# Fitting a nanobody to the helical face of ribosomal protein bS16

A helical surface that mixes greasy and charged side chains poses two chemical problems at once. A binder has to cover the nonpolar patches closely, and it has to repay any charged group it strips of water with a suitable partner. The target here was small ribosomal subunit protein bS16 from Sandaracinaceae, and the binder was a nanobody (VHH). All structures and binding effects described here were computed; none was measured.

Target sequence: MVKIRLARAGSKKRPFYHIVVTDKQNARDGRFIEQIGLYDPSKPDADARVDQDRMAYWVGVGAQVSPRVLKVSRAAAGAQAQA

Starting nanobody: QVKLQESGGGLVQPGESLTLSCAVSVRDFSYYVLGWYRQAPGKQREMVASIYTRGRTYYLDSVKGRFTVSRDNTKNTVKLQMNSLKPEDTAIYYCNAIWIYEGEIYMYWGQGTQVTVSS

The predicted pose of the binder on its target:
Amino acid sequence: MVKIRLARAGSKKRPFYHIVVTDKQNARDGRFIEQIGLYDPSKPDADARVDQDRMAYWVGVGAQVSPRVLKVSRAAAGAQAQA
Amino acid sequence: QVKLQESGGGLVQPGESLTLSCAVSVRDFSYYVLGWYRQAPGKQREMVASIYTRGRTYYLDSVKGRFTVSRDNTKNTVKLQMNSLKPEDTAIYYCNAIWIYEGEIYMYWGQGTQVTVSS
Repeated sequence: MVKIRLARAGSKKRPFYHIVVTDKQNARDGRFIEQIGLYDPSKPDADARVDQDRMAYWVGVGAQVSPRVLKVSRAAAGAQAQA
Repeated sequence: QVKLQESGGGLVQPGESLTLSCAVSVRDFSYYVLGWYRQAPGKQREMVASIYTRGRTYYLDSVKGRFTVSRDNTKNTVKLQMNSLKPEDTAIYYCNAIWIYEGEIYMYWGQGTQVTVSS
């Protein structure tokens, strides 16, 4: 089962996240199929980077998008509209 | 109501060409990632070609160099030019449109058009 989720990176005191496409079987060892974004929780959510086209591709082939990724994608899209 | 309508399918000989077309009745067509998928009998549906909002394209390895996807944002259409057709290209071809916006997934499928390449 393919999922789009946040994968923790960075340090214990300053975590940040990759937005990654994973196979459920590979998630336990930190492997992923593709990185499609970045999310730094110490910055405004609108600064998150989300590749909307790649996310749409994976959704089209059956990937499940986590609620946290949808929330981050929503904030990033709003900031882009104001630029 | 949203409607995706494929056309251009048919029966052809190996080596011949077809052009599939899909009319997409959505607002904001330019925001959708568009794609062509196919399903042969007894097989799972597979992505054949995709064209992104800014025009970048992706292809299934077995069709690269033979198939070309394009979009016309003024006519709300996506096309698939299929050259050098082979019997293994025989399938029902489906048009797909996806837009992920404000935490919502807008995804629509056409009803499909049959492509048959004689053996």

Residues are numbered sequentially along each chain, without an antibody numbering scheme. In the starting model, the binder's Val33 in CDR1 rested on target Asp53 and Ala56. Tyr52 in CDR2 lay against target Asp53 and Arg54, hydrogen bonding to the latter. From CDR3, Ile98 covered target Ala56 and Val59, Ile100 met Met55, and Met107 met Val59. Framework residues Tyr37 and Met47 contacted target Gly60 and Tyr57, respectively.

Each round mutated the working design, meaning the best so far, and was judged against it.

## Round 1: V33N + Y58E

After V33N + Y58E, predicted affinity was roughly maintained. The binder's Asn33 kept valine's contact with target Ala56 but lost Asp53. In CDR2, Tyr58 had only grazed target Arg54, whereas Glu58 formed a salt bridge with it, and binder Arg56 formed another with target Asp53. The new charge pairs may have offset lost packing, or simply been worth little in water. Neither mutation was kept.

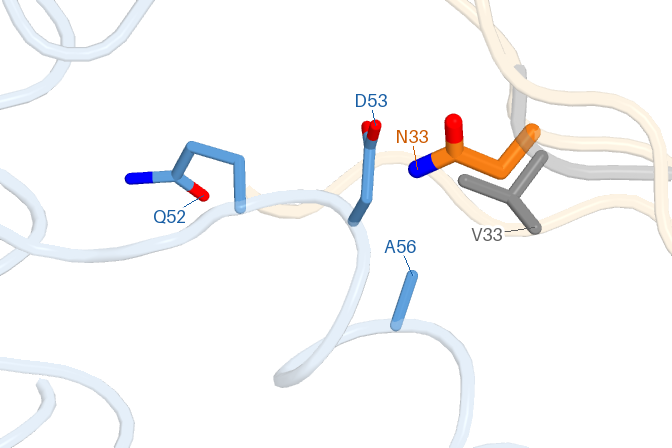
V33N beside target Gln52, Asp53 and Ala56, with the old side chain gray, the new one orange and target residues blue. Each close-up shows one of several predicted models, with close polar atoms joined by dashes; the text counts only contacts that most of the models share.

## Round 2: I100P + G103Y

Modelled binding after I100P + G103Y was reduced, and no reliable pose emerged. In CDR3, Ile100 had leaned on target Met55, while Gly103 had brushed Leu70 and Arg74. Proline restricts the backbone and tyrosine adds a large ring where there was no side chain, so either could have distorted the loop. Both were discarded.

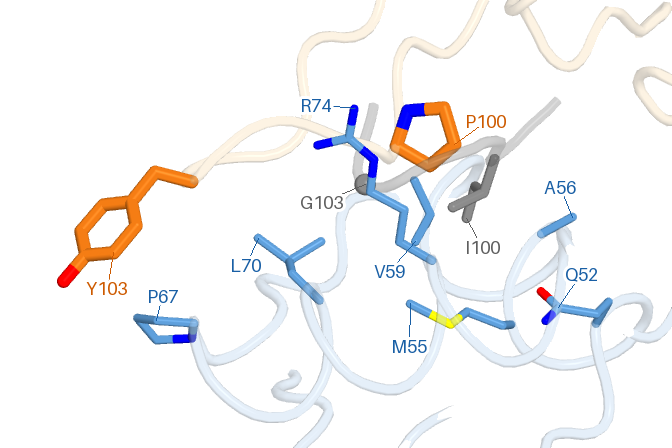
I100P + G103Y with target Met55, Ala56, Val59, Leu70 and Arg74 among the residues drawn.

## Round 3: R54L + W99R

Grafting R54L + W99R onto the working design greatly improved its predicted grip. The binder's Arg54 in CDR2 had skimmed target Gln80, and Leu54 only skimmed Asp53. Neither tryptophan nor arginine at CDR3 position 99 held a steady target contact. Binder Tyr52 gained packing on target Tyr57, but the contacts hardly explained so large a gain. Both mutations were carried forward.

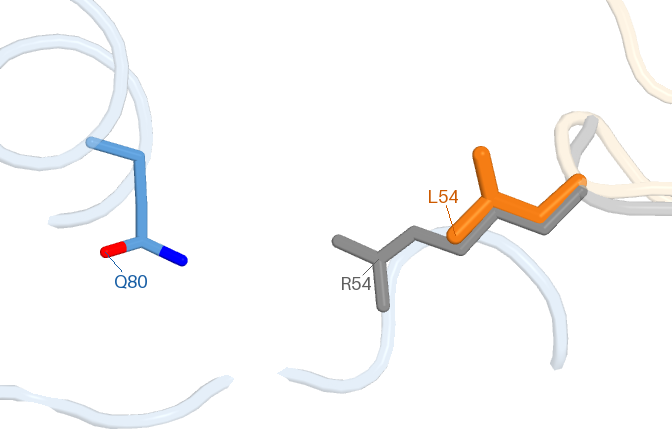
R54L shown with target Gln80.

## Round 4: Y52A + I105W

For Y52A + I105W, the prediction was sharply weaker binding, with no dependable pose. The binder's Tyr52 had spanned target Asp53, Arg54 and Tyr57, and alanine removed both its ring and its hydrogen-bonding hydroxyl. Ile105 in CDR3 had sat against a nonpolar cluster of target Val59, Val65 and Leu70, where tryptophan may have been too bulky. The pair was dropped.

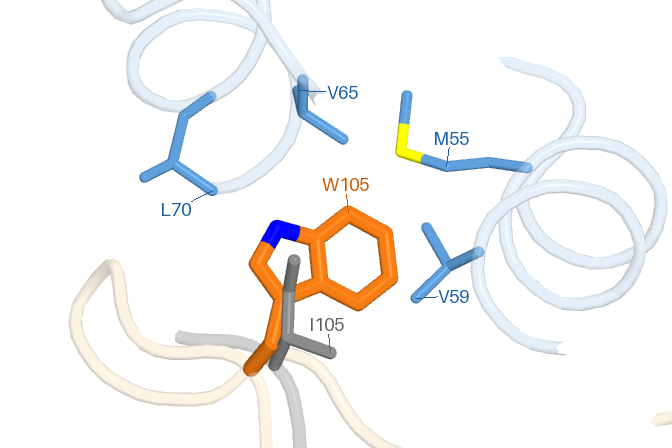
I105W with target Met55, Val59, Val65 and Leu70.

## Round 5: L54H + I105L

Following L54H + I105L, computed affinity decreased steeply. The nanobody adopted a different pose, in which His54 had no lasting contact and Leu105 lay on target Val2, away from the cluster that Ile105 had covered. Leucine is as greasy as isoleucine but branches differently, so shape may have mattered, although histidine could also have been responsible. The working design stood.

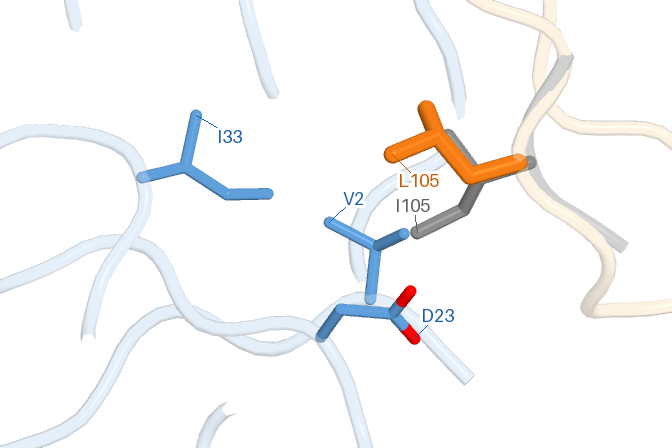
I105L with target Val2, Asp23 and Ile33, the old binder laid onto the new pose.

## Round 6: Y52N + R99W

Binding after Y52N + R99W was predicted to be much reduced, and the complex could not be placed with confidence. Asparagine removed the ring that binder Tyr52 had set against target Asp53, Arg54 and Tyr57. Tryptophan restored the starting residue at position 99, where arginine had no steady target contact. This round alone could not apportion the loss, and neither mutation was retained.

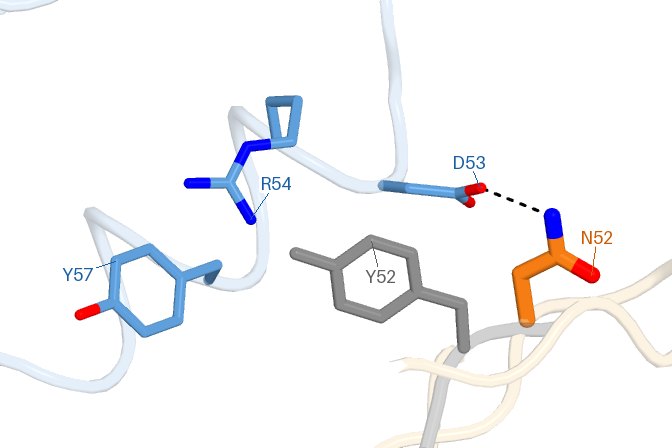
Y52N with target Asp53, Arg54 and Tyr57.

## Round 7: Y52N + M107Q

Adding Y52N + M107Q improved the modelled grip. The binder's Asn52 gave up tyrosine's contacts with target Arg54 and Tyr57, but stayed against Asp53 and hydrogen bonded to it, as suits an amide beside a carboxylate. Binder Tyr58 now packed on target Tyr57. Gln107, like methionine before it, only brushed target Val59 and Gly60.

Both mutations joined the working design. Since Asn52 was acceptable here, the previous failure probably reflected the loss of Arg99, unless Asn52 needed Gln107 alongside it.

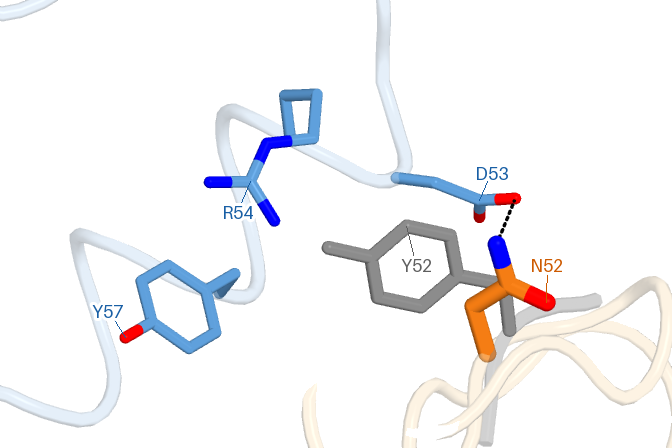
Y52N shown against target Asp53, Arg54 and Tyr57.

## Round 8: T53D + E102S

The call for T53D + E102S was a large drop in predicted binding, without a credible pose. The binder's Thr53 in CDR2 had packed against and hydrogen bonded to target Asp53, so aspartate plausibly set two negative charges against each other. Serine also removed the charge of CDR3 Glu102, which had lain lightly against target Arg74. Both mutations were set aside.

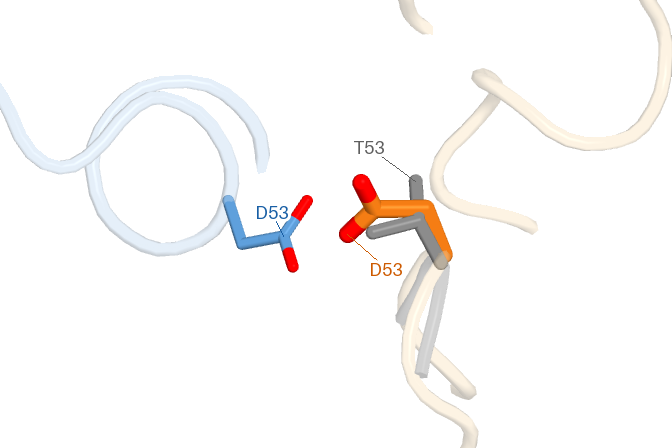
T53D with target Asp53, the variant laid onto the earlier design's pose.

## Round 9: E102D

With E102D, predicted affinity was essentially maintained. The binder's shorter Asp102 formed a salt bridge with target Arg74, which glutamate had scarcely touched. An exposed ion pair may return little more than the cost of displacing its water, which would explain the lack of benefit. Glu102 stayed.

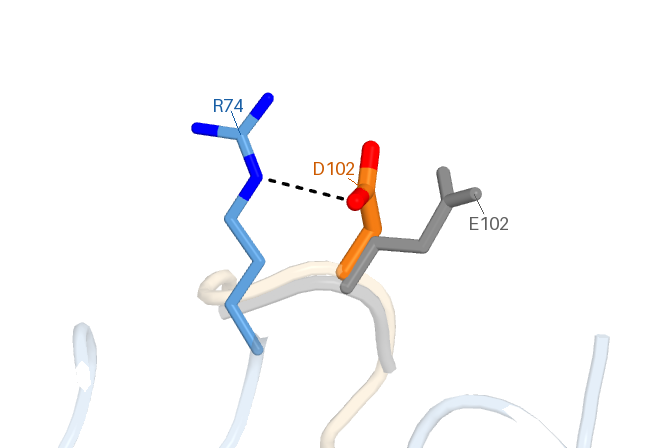
E102D with target Arg74.

## Round 10: E102T + I105T

Computed binding after E102T + I105T was greatly reduced, leaving no trustworthy pose. Thr102 removed the binder's negative charge near target Arg74. Thr105 kept isoleucine's branching but was smaller and carried a hydroxyl, probably a poor match for target Val59, Val65 and Leu70. Neither was adopted.

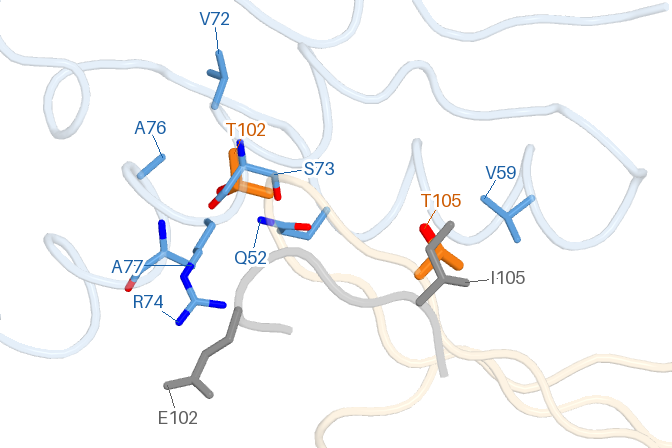
E102T + I105T with target residues including Val59, Ser73 and Arg74, the variant laid onto the earlier design's pose.

## Round 11: G103A

Introducing G103A loosened the predicted grip considerably. The binder's Ala103 packed on target Leu70 and Arg74, which glycine had only grazed. Elsewhere, however, binder Val33 lost target Asp53, Met47 lost Val61, and Tyr37 lost its hydrogen bond to the Gly60 backbone.

This single mutation showed that a local gain in packing can accompany losses across the interface. The added methyl group may have levered the nanobody out of position, or the loop may have needed a backbone shape that favors glycine. Gly103 was retained.

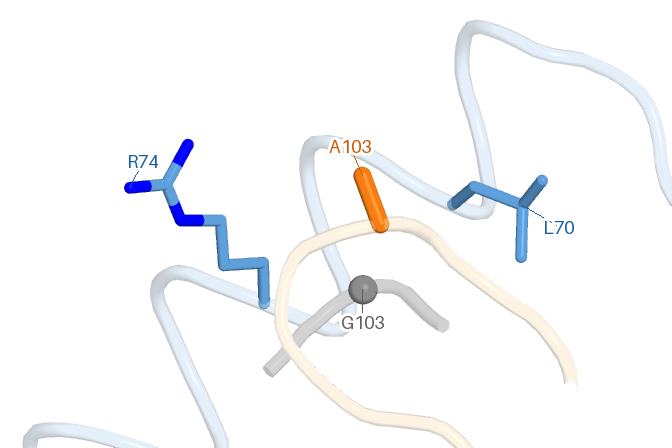
G103A with target Leu70 and Arg74.

## Round 12: L54I + I105S

For L54I + I105S, modelled binding was far down, and no pose was convincing. The binder's Leu54 had made only slight contact with target Asp53, and isoleucine was a conservative replacement. Ser105 seemed the likelier cause, since a small polar side chain cannot cover target Val59, Val65 and Leu70 as isoleucine had. The pair was discarded.

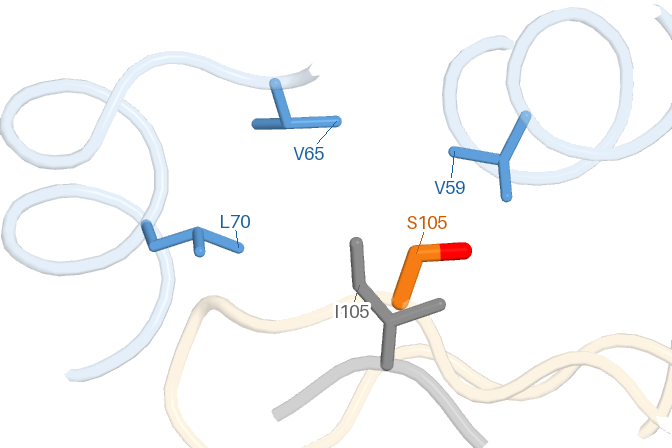
I105S with target Val59, Val65 and Leu70, the variant laid onto the earlier design's pose.

## Round 13: R56D + Q107F

After R56D + Q107F, predicted affinity decreased heavily, with no reliable pose. The binder's Arg56 had no steady target contact, but reversing its charge made CDR2 less complementary to target Asp53. Phe107 may have crowded target Val59 and Gly60, which glutamine had just reached. Both explanations were tentative, and the working design was unchanged.

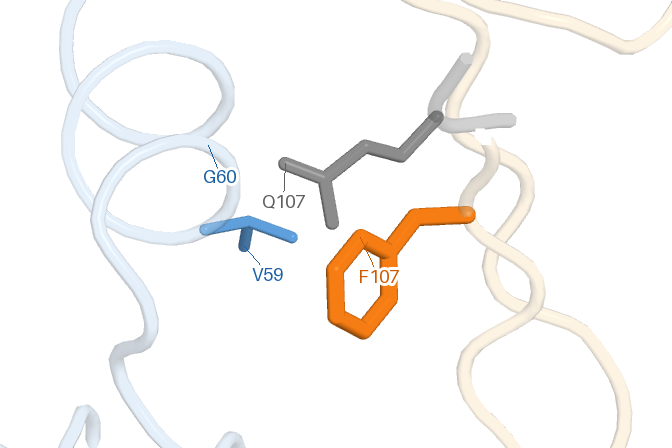
Q107F with target Val59 and Gly60.

## Round 14: L54R

Binding after L54R was predicted to improve. Leucine had merely brushed target Asp53, whereas the binder's restored Arg54 formed a salt bridge with it. Binder Thr53 added a backbone hydrogen bond to the same aspartate, while Asn52 lost its own hydrogen bond there.

The mutation was carried forward. Arginine had not made this bridge in the starting design, so its value probably depended on the surrounding residues. The reversal also suggested that W99R had driven the gain in round 3.

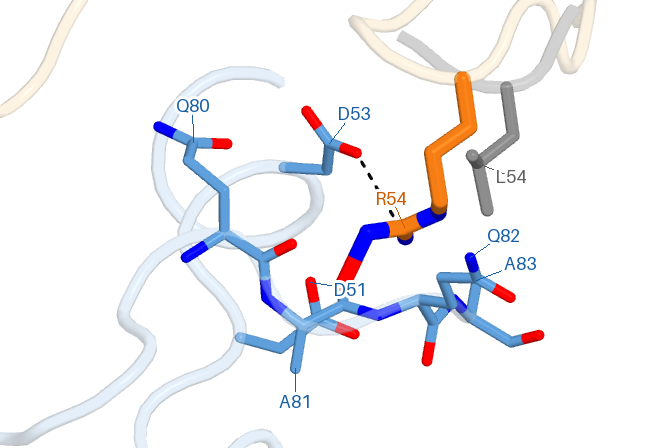
L54R with target Asp51, Asp53 and Gln80 through Ala83.

## Round 15: V33I + Y58N

Placing V33I + Y58N on the working design substantially loosened its computed grip. The binder's Ile33 kept target Ala56 but lost Asp53, and Asn58 gave up tyrosine's packing on target Tyr57. Binder Tyr31 reached target Ala83 and Asn52 regained its hydrogen bond to Asp53. Against that, the binder lost the Tyr37 bond to target Gly60, the Met47 contact with Val61 and the Thr53 backbone bond to Asp53. Extra bulk at 33 or the missing ring at 58 could have shifted the fit, and neither mutation was kept.

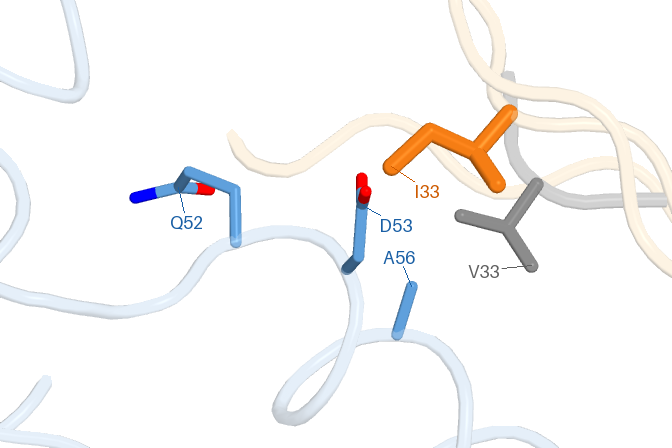
V33I with target Gln52, Asp53 and Ala56.

## Round 16: V33H + I98L

The prediction for V33H + I98L was much weaker binding. The binder's His33 touched target Ala56 but no longer Asp53, while Leu98 preserved isoleucine's contacts with Ala56 and Val59. The same Tyr37, Met47 and Thr53 interactions disappeared as in the previous round, and Asn52 again recovered its hydrogen bond. That repetition suggested that larger side chains at 33 disturbed the seating, though neither was tested alone. Both mutations were dropped.

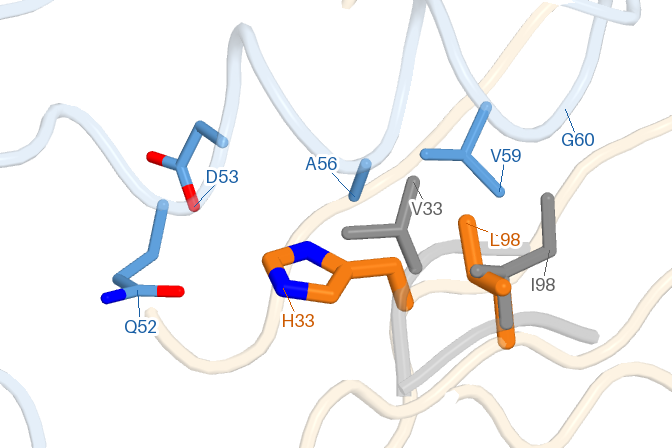
V33H + I98L with target Gln52, Asp53, Ala56, Val59 and Gly60.

## Round 17: T53I + E102D

Following T53I + E102D, modelled affinity decreased markedly. The binder's Ile53, lacking threonine's hydroxyl, lost all steady contact with target Asp53. Glu102 had by now formed a salt bridge with target Arg74, which Asp102 only grazed. Binder Asn52 regained its bond to target Asp53, but Val33 lost that residue and Met47 lost Val61. Because E102D had been neutral earlier, T53I was the stronger suspect, although the background had changed. The working design stood.

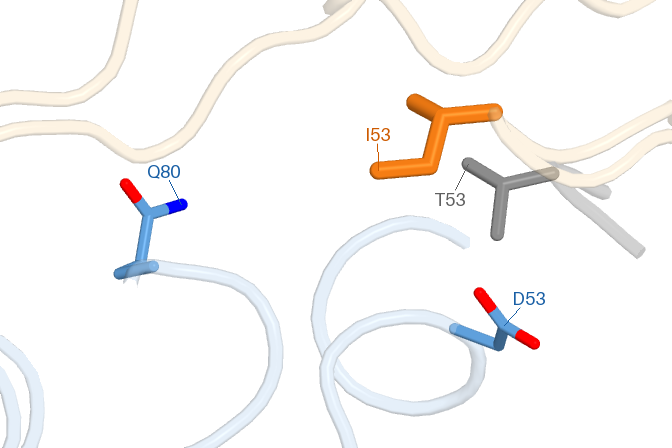
T53I with target Asp53 and Gln80.

## Round 18: V33D + G103N

Predicted binding after V33D + G103N was severely reduced, and no dependable pose was found. Asp33 put a negative charge where the binder's valine had rested on target Asp53 and Ala56, inviting repulsion. Asn103 added a side chain near target Leu70 and Arg74, where even alanine had been costly. Neither was carried forward.

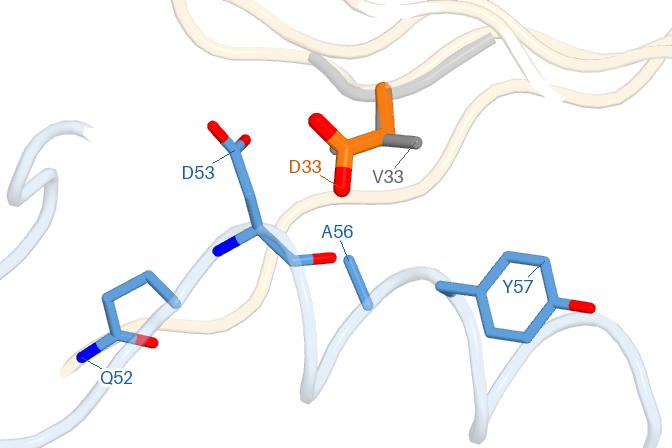
V33D with target Gln52, Asp53, Ala56 and Tyr57, the variant laid onto the earlier design's pose.

## The final design and what the target favors

The best design came from round 14 and differed from the start by Y52N + W99R + M107Q. It was predicted to bind far better than the starting nanobody, with a confidently modelled interface.

Final nanobody: QVKLQESGGGLVQPGESLTLSCAVSVRDFSYYVLGWYRQAPGKQREMVASINTRGRTYYLDSVKGRFTVSRDNTKNTVKLQMNSLKPEDTAIYYCNAIRIYEGEIYQYWGQGTQVTVSS

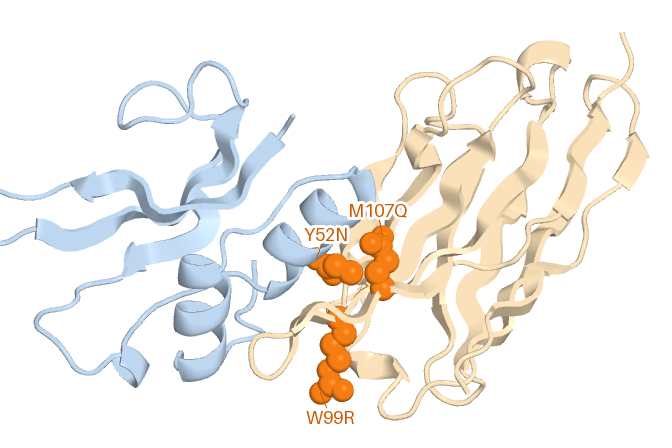
The final complex, with the target pale blue, the binder pale orange and side chains differing from the start as orange spheres.

The predictions favored a closely fitted nonpolar core. The binder's Ile98 and Ile100 covered target Met55, Ala56 and Val59, while Ile105 met Val59, Val65 and Leu70. Every variant replacing Ile105 fared much worse, although each carried a second mutation. Compact Val33 sat against target Asp53 and Ala56. Binder Met47, Ser50 and Tyr58 surrounded target Tyr57, with Met47 also reaching Val61 and Tyr37 hydrogen bonding to the Gly60 backbone.

Around that core, the models favored polar and positive partners for target Asp53: binder Asn52 beside it, Thr53 hydrogen bonding to it and Arg54 supplying a salt bridge. Target Arg74 was suited by an acidic residue at binder position 102. Arg99 appeared worth keeping for reasons the contacts did not reveal, and Gln107 accompanied a gain without being tested alone.

The clearest thing to avoid was a side chain at binder position 103, where glycine was preferred. With less certainty, the predictions also argued against acidic residues near target Asp53, extra bulk at binder positions 33 and 107, and losing either the Thr53 hydroxyl or the shape of Ile105. A new contact was no guarantee of better predicted binding, especially when it came at the expense of the existing fit.